# Substitutions in an antibody Fv against a DUF3718 protein

The target is a DUF3718 domain-containing protein from the bacterial family Colwelliaceae, possibly one domain of a longer chain. The site is a patch of helices and loops in its C-terminal half.

Target sequence: MKVTYYIVFFVFTYTLLPTPSYAFNISKNICEYIAADDKKRLRKLLKQNRLKLRKLFTHISCNADNMLIFAAKRKTNKVGELLVKKLPKEVLKEHLAETESLSPEIATLIKERIK

Starting Fv: VH: QVQLQESGAELVRPGASVKLSCKASGYTFTKYIMNWVKQRPGQGLEWIGNIYLYLDEINYNQKFKDKATLTVDKSSNTAYIQLSSPTSEDSAVYYCTRRGGRLDYWGQGTTLTVSA VL: DIQLTQSPALMSASPGEKVTMTCSASSSVFGVYWYQQKPRSSPKPWIYLTSRLQSGVPARFSGSGSGTSYSLTISSMEAEDAATYYCQQSDDDGTTFGGGTKLELK

Predicted complex (target, then binder):
Amino acid sequence: MKVTYYIVFFVFTYTLLPTPSYAFNISKNICEYIAADDKKRLRKLLKQNRLKLRKLFTHISCNADNMLIFAAKRKTNKVGELLVKKLPKEVLKEHLAETESLSPEIATLIKERIK
Amino acid sequence: QVQLQESGAELVRPGASVKLSCKASGYTFTKYIMNWVKQRPGQGLEWIGNIYLYLDEINYNQKFKDKATLTVDKSSNTAYIQLSSPTSEDSAVYYCTRRGGRLDYWGQGTTLTVSA
Amino acid sequence: DIQLTQSPALMSASPGEKVTMTCSASSSVFGVYWYQQKPRSSPKPWIYLTSRLQSGVPARFSGSGSGTSYSLTISSMEAEDAATYYCQQSDDDGTTFGGGTKLELK
Repeated sequence: MKVTYYIVFFVFTYTLLPTPSYAFNISKNICEYIAADDKKRLRKLLKQNRLKLRKLFTHISCNADNMLIFAAKRKTNKVGELLVKKLPKEVLKEHLAETESLSPEIATLIKERIK
Repeated sequence: QVQLQESGAELVRPGASVKLSCKASGYTFTKYIMNWVKQRPGQGLEWIGNIYLYLDEINYNQKFKDKATLTVDKSSNTAYIQLSSPTSEDSAVYYCTRRGGRLDYWGQGTTLTVSA
Repeated sequence: DIQLTQSPALMSASPGEKVTMTCSASSSVFGVYWYQQKPRSSPKPWIYLTSRLQSGVPARFSGSGSGTSYSLTISSMEAEDAATYYCQQSDDDGTTFGGGTKLELK
């Protein structure tokens, strides 16, 4: 039975389509890893793409929130600790009150960092 | 709903100390940074200083450390700025602002006029 | 002390034109905040953390940049966008504002 011609044509036609947006896929994956409290996958993604959390923080939104507030809303403490370690102290001070209302655990980490 | 209600316009003579107020409502006053900002007529914005009661911090722009004194009254949720020995250079609108990223709020401003 | 230099100081645009204004820092900063001010009004928070629109800000506005170079862009000028725009940064030494860019409707 000869179906190879149609498979090759279908695959070739599929490869002519525009490539998916790489930037959109990265943002979606970052937000998913934060929501799952998956620090290991998040670190791996950042390392593989030579990305730094400090630079991404001003760009990435998760459900209309920045990564710190999103982690606080989701109470994702492992990722939250990573964010608190990497962000500037002034950014942490600006977010302390909102973070405390969402996650006392992440807020404690902020207080320790900024004292 | 967050509100910052500033005191009314002031007309003072040079050298007559003046104290402007900013009454906060709709949030926990002591948990946010309160800033003061000066804007002279037709000019830009200058940061004067802030109070962050959560950390017992008061910070001043070096330019204003001998001009402005920032205080608070926790019982009335009111922030104050006192200007010593006002001159015509102190004629401006003074804003109180609660900074907090997306939770940034500004008062309506108080116009201070220092006359001859 | 960080100094913020906004350019141009004054510009005009017709409805529908793309507008870009810049904010340059004397040394690297984490990000900037943008404020819109109309005559006889207090400054309004407009963009925070470089690129994040405040609630109610039209989607035609965007912010970008990193390090020492930042910009505010309006994809298609509207009459209501005529205002003065200020950039601002904060660090351990305090808060700094740029001198402003006045945007006029042509």

None of these antibodies has been made or assayed: the structures and the effects on binding are all computed. Each round makes one substitution in the template, the best design so far. Numbering is sequential along each chain, and residues not marked VH or VL belong to the target.

## The VL loops and the tip of CDR-H3

Round 1 tries VL F30Y in CDR-L1, where phenylalanine rests against Arg54, Phe57, Thr58, Pro88 and Val91. The variant underperforms in silico. Tyrosine keeps Arg54, Pro88 and Val91 but gives up Phe57 and Thr58, and VH Leu103 leaves Glu98. The added hydroxyl probably suits this largely nonpolar patch poorly.

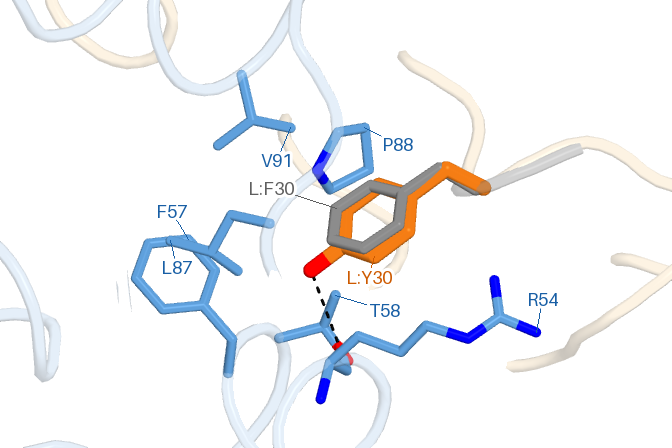
VL F30Y near Arg54, Phe57, Thr58, Pro88 and Val91, with the old binder laid onto the new pose (old side chain gray, new orange, target residues blue). Each close-up shows one of several predicted models, with close polar atoms joined by dashes; the text goes by what most predictions agree on, which may be fewer bonds.

Round 2, VL D92Y, replaces a CDR-L3 aspartate that sits close to the like charge of Glu90. The result is a large predicted loss, and the complex can no longer be modelled reliably. Any relief from repulsion may be outweighed by the bulk of the ring.

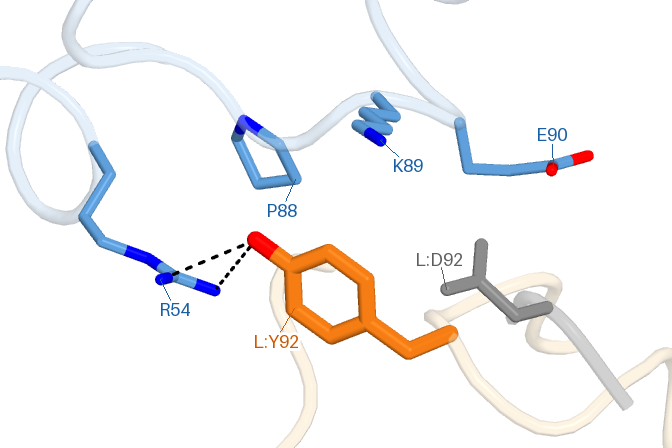
VL D92Y with Arg54, Pro88, Lys89 and Glu90.

Round 3 makes VL F30L, removing the ring that lies between Phe57 and Pro88. This design is far inferior by the score and has no dependable pose. Leucine is hydrophobic too, so the patch seems to need a broad, flat surface as well.

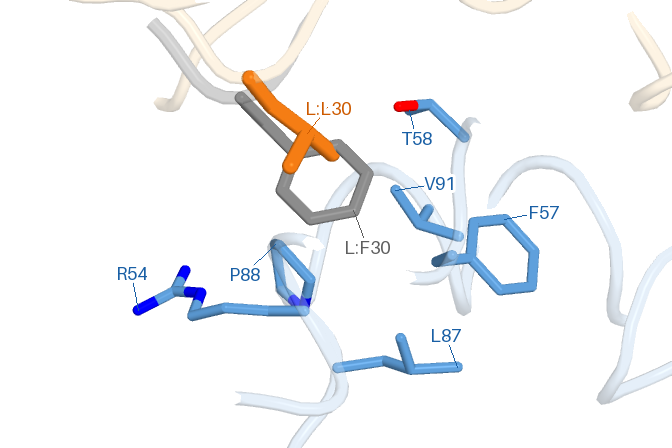
VL F30L with Arg54, Phe57, Thr58, Pro88 and Val91.

In round 4, VL S90Y enlarges a CDR-L3 serine that only grazes Glu90 and Glu94. It brings a predicted loss. The tyrosine leans on Glu90, but VL Leu49 loses Phe57, suggesting that the new contact comes at the cost of the fit elsewhere.

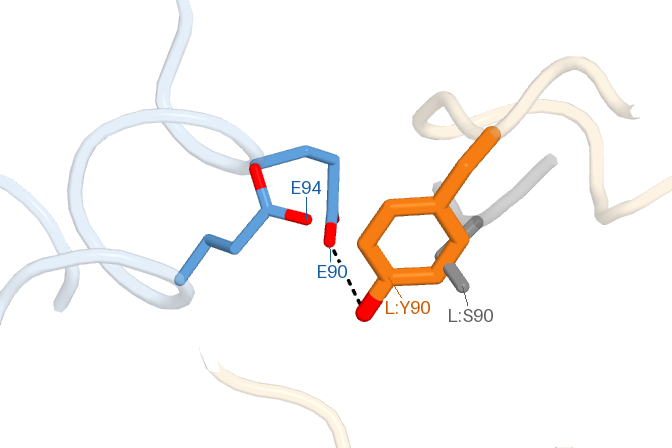
VL S90Y with Glu90 and Glu94.

Round 5 tests VL F30V, putting a short, branched side chain where the ring meets Phe57, Val91 and their neighbors. It underperforms badly in silico, leaving the binding mode uncertain. Like leucine, valine probably cannot span the patch.

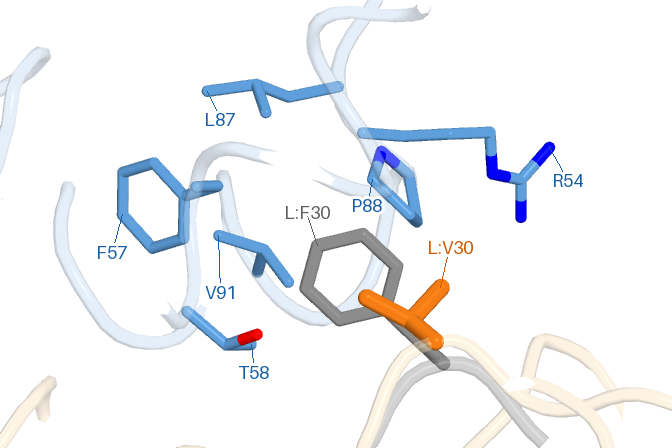
VL F30V with Arg54, Phe57, Thr58, Pro88 and Val91.

Round 6 moves to CDR-H3 with VH G101K, at a glycine in slight contact with Glu94. The predicted loss is large, and no reliable pose emerges. A positive charge looks attractive beside glutamates, but the loop may need glycine's small size or backbone freedom.

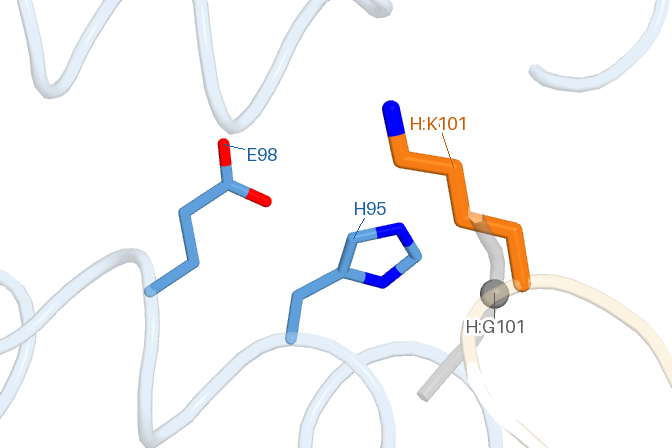
VH G101K with His95 and Glu98.

Round 7, VL F30W, offers a larger ring to the surface that phenylalanine covers from Arg54 to Val91. The variant is inferior by the score. Tryptophan holds only Pro88 and Val91, and VH Leu103 again leaves Glu98. Both substitute aromatics fare better than leucine or valine, which suggests that a ring matters and that phenylalanine's fits best.

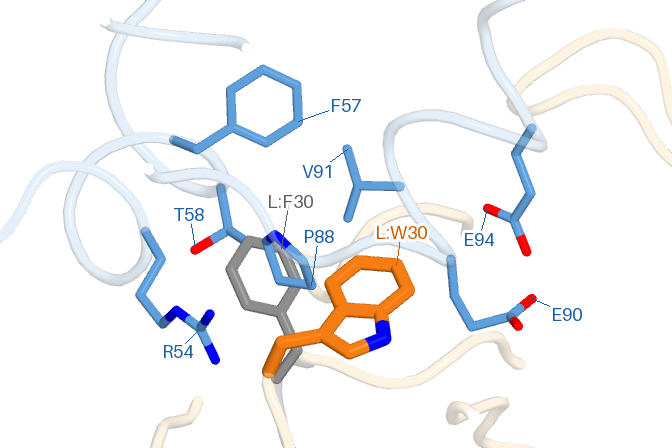
VL F30W with Arg54, Phe57, Thr58, Pro88 and Val91.

Round 8 introduces VL T50K in CDR-L2, where threonine just brushes Thr58. A large predicted loss follows, with no trustworthy placement of the Fv. The original contact is too slight to explain this, though a long, charged side chain may be hard to accommodate here.

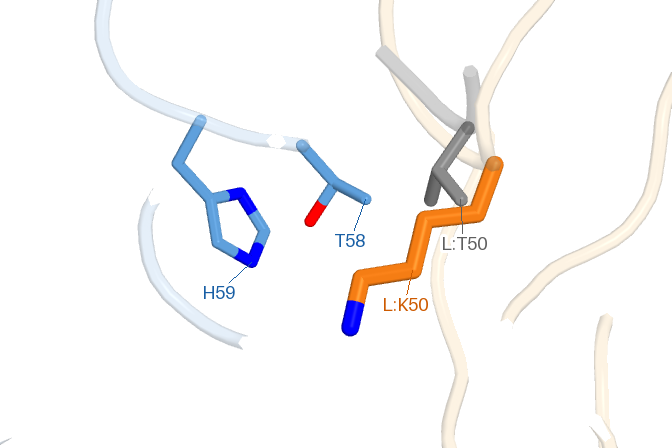
VL T50K with Thr58 and His59.

## Along the helix from Glu90 to Glu100

Round 9 makes VH K31L in CDR-H1, where lysine forms a salt bridge with Glu100. The variant far outperforms the template in silico and takes its place. Leucine settles against Ala97. Elsewhere, VH Tyr54 reaches Ile114, the backbone of VH Gly101 hydrogen-bonds to Glu94, and VL Tyr33 adds close packing with Glu94. An exposed salt bridge is often worth little, because water competes for both charges, and a compact nonpolar side chain may let the Fv sit more snugly on the helix.

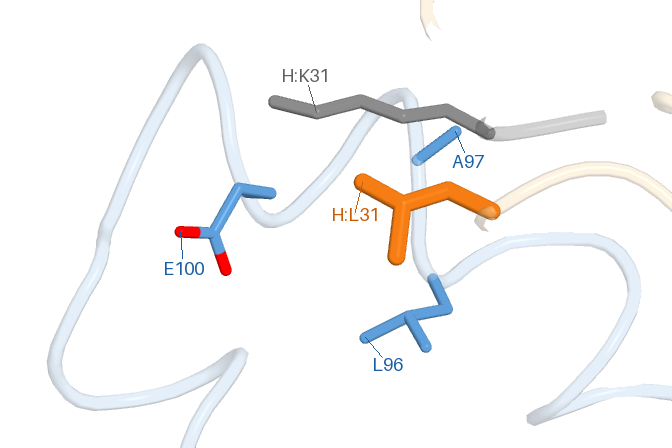
VH K31L with Leu96, Ala97 and Glu100.

Round 10, VL D91S, removes a charge from a CDR-L3 residue that hardly reaches Glu90. The variant is level with the template by the score and is not kept. Serine's contact is just as marginal, so the charge here probably matters little.

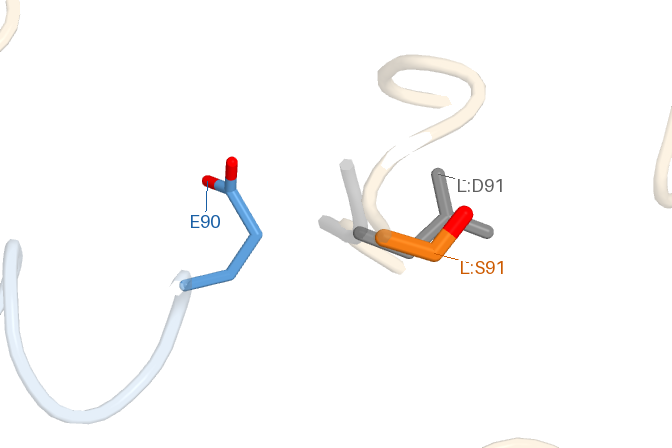
VL D91S with Glu90.

In round 11, VH Y32G strips away a ring that lies against Ala97. The outcome is a predicted loss. Glycine makes no lasting contact, and Glu94 loses both the VH Gly101 hydrogen bond and its packing with VL Tyr33. VH Ile33 now touches Glu94 and VH Arg102 pairs with Asp65, but these apparently cannot replace the support of the ring.

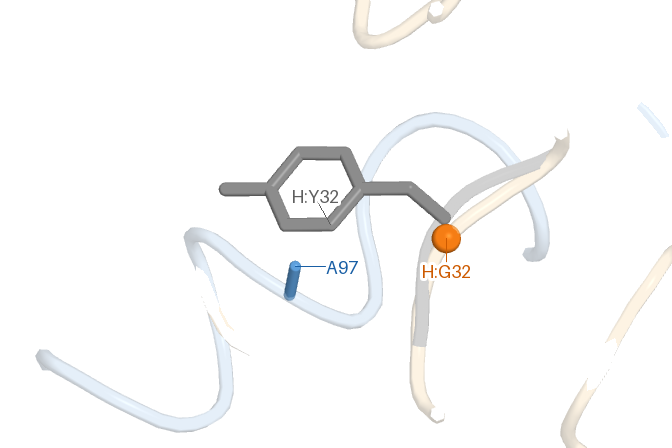
VH Y32G with Ala97.

Round 12 tries VH G100L, at another CDR-H3 glycine that only skims Glu94. The design is far inferior by the score, and its pose is unresolved. As at the neighboring glycine, the loop may lie too close to the helix to admit a sizable side chain.

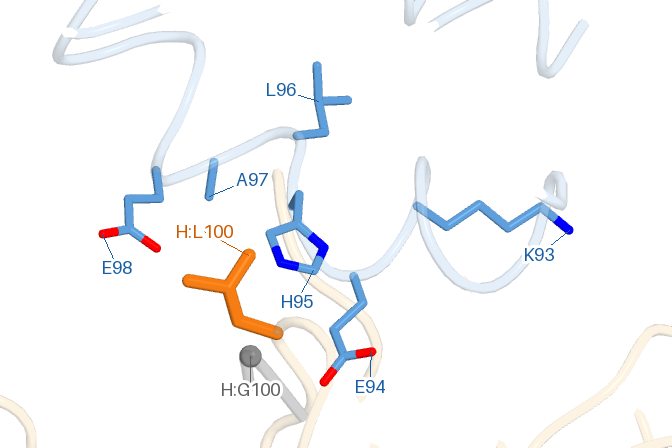
VH G100L, with the variant laid onto the earlier design's pose, beside Lys93, Glu94, His95, Ala97 and Glu98.

## The CDR-L1 patch and the VH face around Lys93

Round 13 repeats VL F30W on the template carrying VH Leu31, in which the phenylalanine touches Leu87 as well as its earlier partners. It underperforms in silico here too. Tryptophan retains Thr58, Pro88 and Val91 but misses Arg54, Phe57 and Leu87, and the VH Gly101 hydrogen bond disappears. A poor fit on both templates points to the shape of the patch itself.

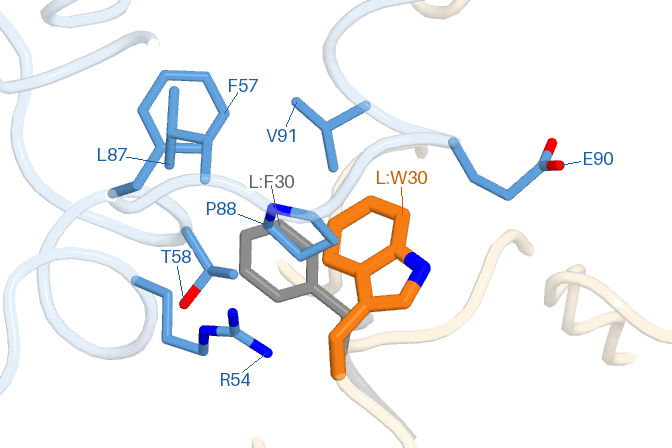
VL F30W with Arg54, Phe57, Thr58, Leu87, Pro88 and Val91.

Round 14, VH I33F, enlarges a CDR-H1 residue that rests on Lys93. There is no clear predicted change, and the template stays. Phenylalanine touches Glu90 as well as Lys93, so the position seems to have spare room, though filling it brings no evident benefit.

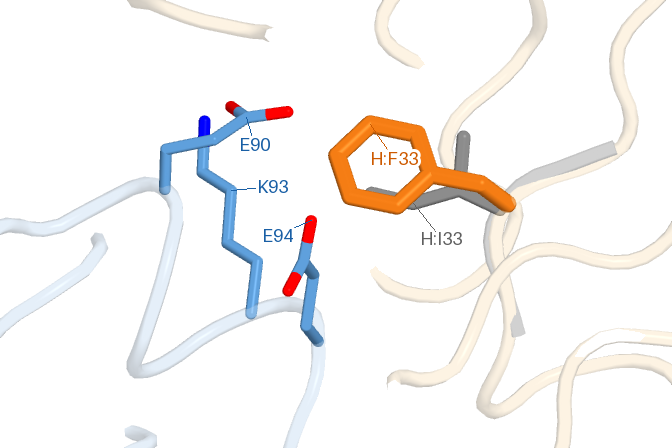
VH I33F with Glu90, Lys93 and Glu94.

Round 15 makes VH L31Y, replacing the leucine that sits against Ala97. The predicted loss is large. Tyrosine still touches Ala97, but VH Tyr32 no longer does. VH Tyr54 trades Lys111 and Ile114 for Ala97 and a hydrogen bond to Glu100, while VH Ile33 picks up Glu94. The bulkier residue appears to push its neighbors out of their preferred places.

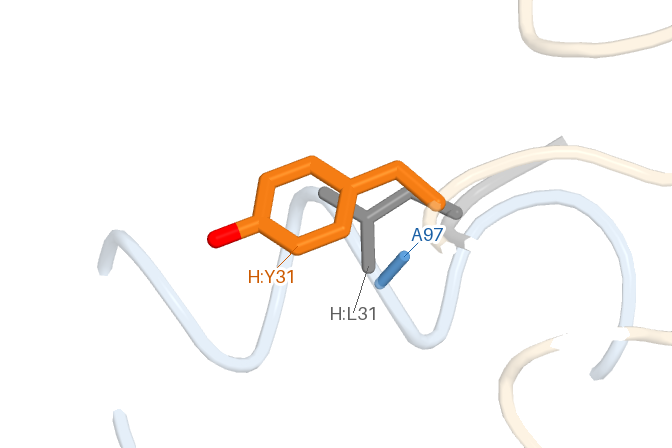
VH L31Y beside Ala97, with the old binder laid onto the new pose.

Round 16 tests VH Y52L in CDR-H2, where tyrosine lies against Lys93 and Ile114. The variant underperforms heavily in silico and cannot be placed with confidence. Leucine probably lacks the reach and the flat face needed to cover both the lysine's hydrocarbon stem and the isoleucine.

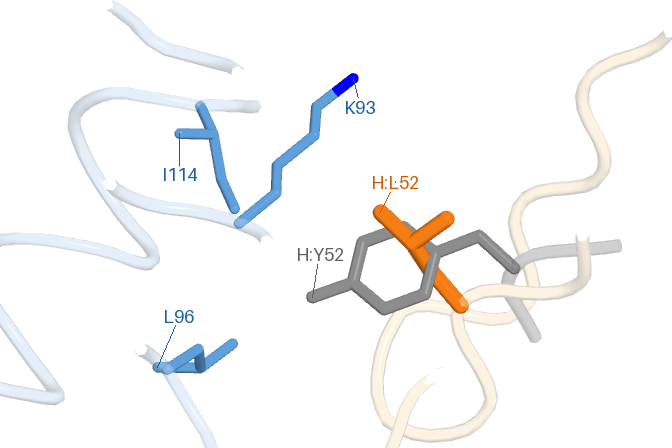
VH Y52L with Lys93, Leu96 and Ile114.

## CDR-L2 and CDR-H3, from the Ser61 loop to Glu98

Round 17 introduces VL R52F. The arginine hydrogen-bonds to Ser61 and to the backbone of Phe57 and Ile60, and it also leans on Asn66. The variant is superior by the score and becomes the template. Phenylalanine gives up the hydrogen bonds and lies across Thr58, Ile60, Ser61 and Asn66. A rigid ring may cover this loop at less cost than a flexible arginine, which must shed water and hold still to make its bonds.

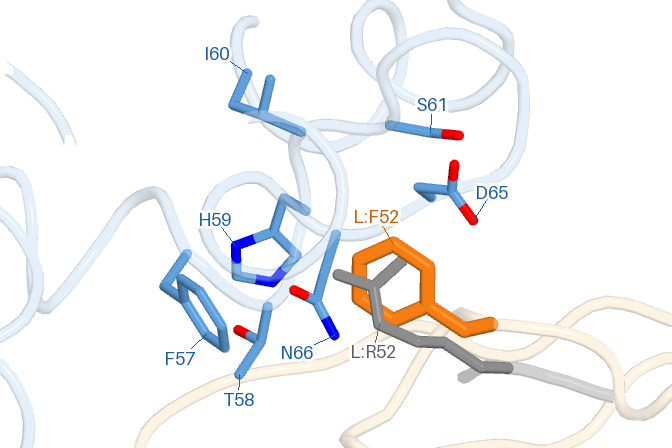
VL R52F with Phe57, Thr58, Ile60, Ser61 and Asn66.

Round 18, VH L103N, puts a polar side chain where leucine rests against Glu98. The two designs perform about equally in silico, so the leucine stays. Asparagine hydrogen-bonds to Glu98, and VH Arg102 gains a salt bridge with Asp65. These polar contacts seem to be worth about as much as the packing they replace.

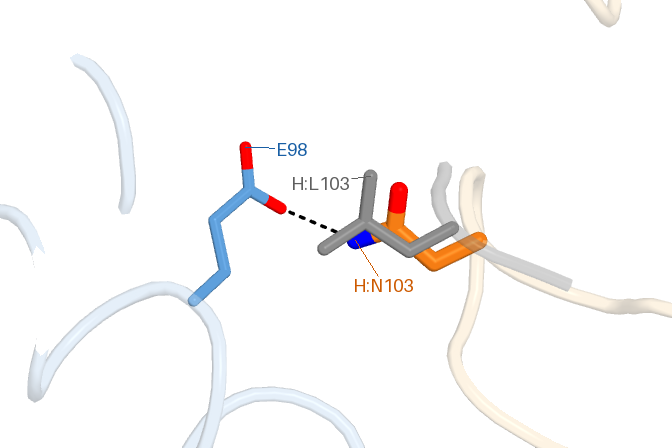
VH L103N with Glu98.

## The interface as a whole

The best design comes from round 17 and carries VH K31L and VL R52F. It is far superior to the starting Fv by the score, and its interface is modelled with confidence.

Final Fv: VH: QVQLQESGAELVRPGASVKLSCKASGYTFTLYIMNWVKQRPGQGLEWIGNIYLYLDEINYNQKFKDKATLTVDKSSNTAYIQLSSPTSEDSAVYYCTRRGGRLDYWGQGTTLTVSA VL: DIQLTQSPALMSASPGEKVTMTCSASSSVFGVYWYQQKPRSSPKPWIYLTSFLQSGVPARFSGSGSGTSYSLTISSMEAEDAATYYCQQSDDDGTTFGGGTKLELK

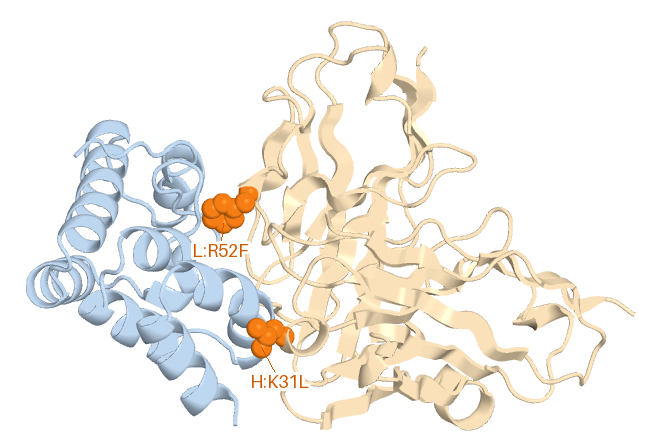
The final complex, with the target pale blue, the binder pale orange and the side chains that differ from the start as orange spheres.

The predictions favor well-fitted packing on this target, even in place of a salt bridge or hydrogen bonds. In VL, they favor phenylalanine at position 30, on the patch around Phe57, Pro88 and Val91, and at position 52, across the loop from Thr58 to Asn66. In VH, they favor a compact nonpolar leucine at 31 and tyrosine at 32, both against Ala97, and tyrosine at 52 over Lys93 and Ile114.

Other modelled contacts surround these, though no round tests them directly. VH Tyr54 and VH Leu55 cover Ile114, VL Tyr33 hydrogen-bonds to Glu94, and salt bridges join VH Glu57 to Lys93, VH Arg99 to Glu90 and VH Arg102 to Glu98. VH 33, VH 103 and VL 91 each tolerate the one alternative tried.

The predictions disfavor replacing the glycines at VH 100 and 101 with large residues, putting lysine at VL 50, or adding tyrosine at VH 31, VL 90 or VL 92. They also disfavor removing the rings at VH 32, VH 52 and VL 30, or enlarging the last of these.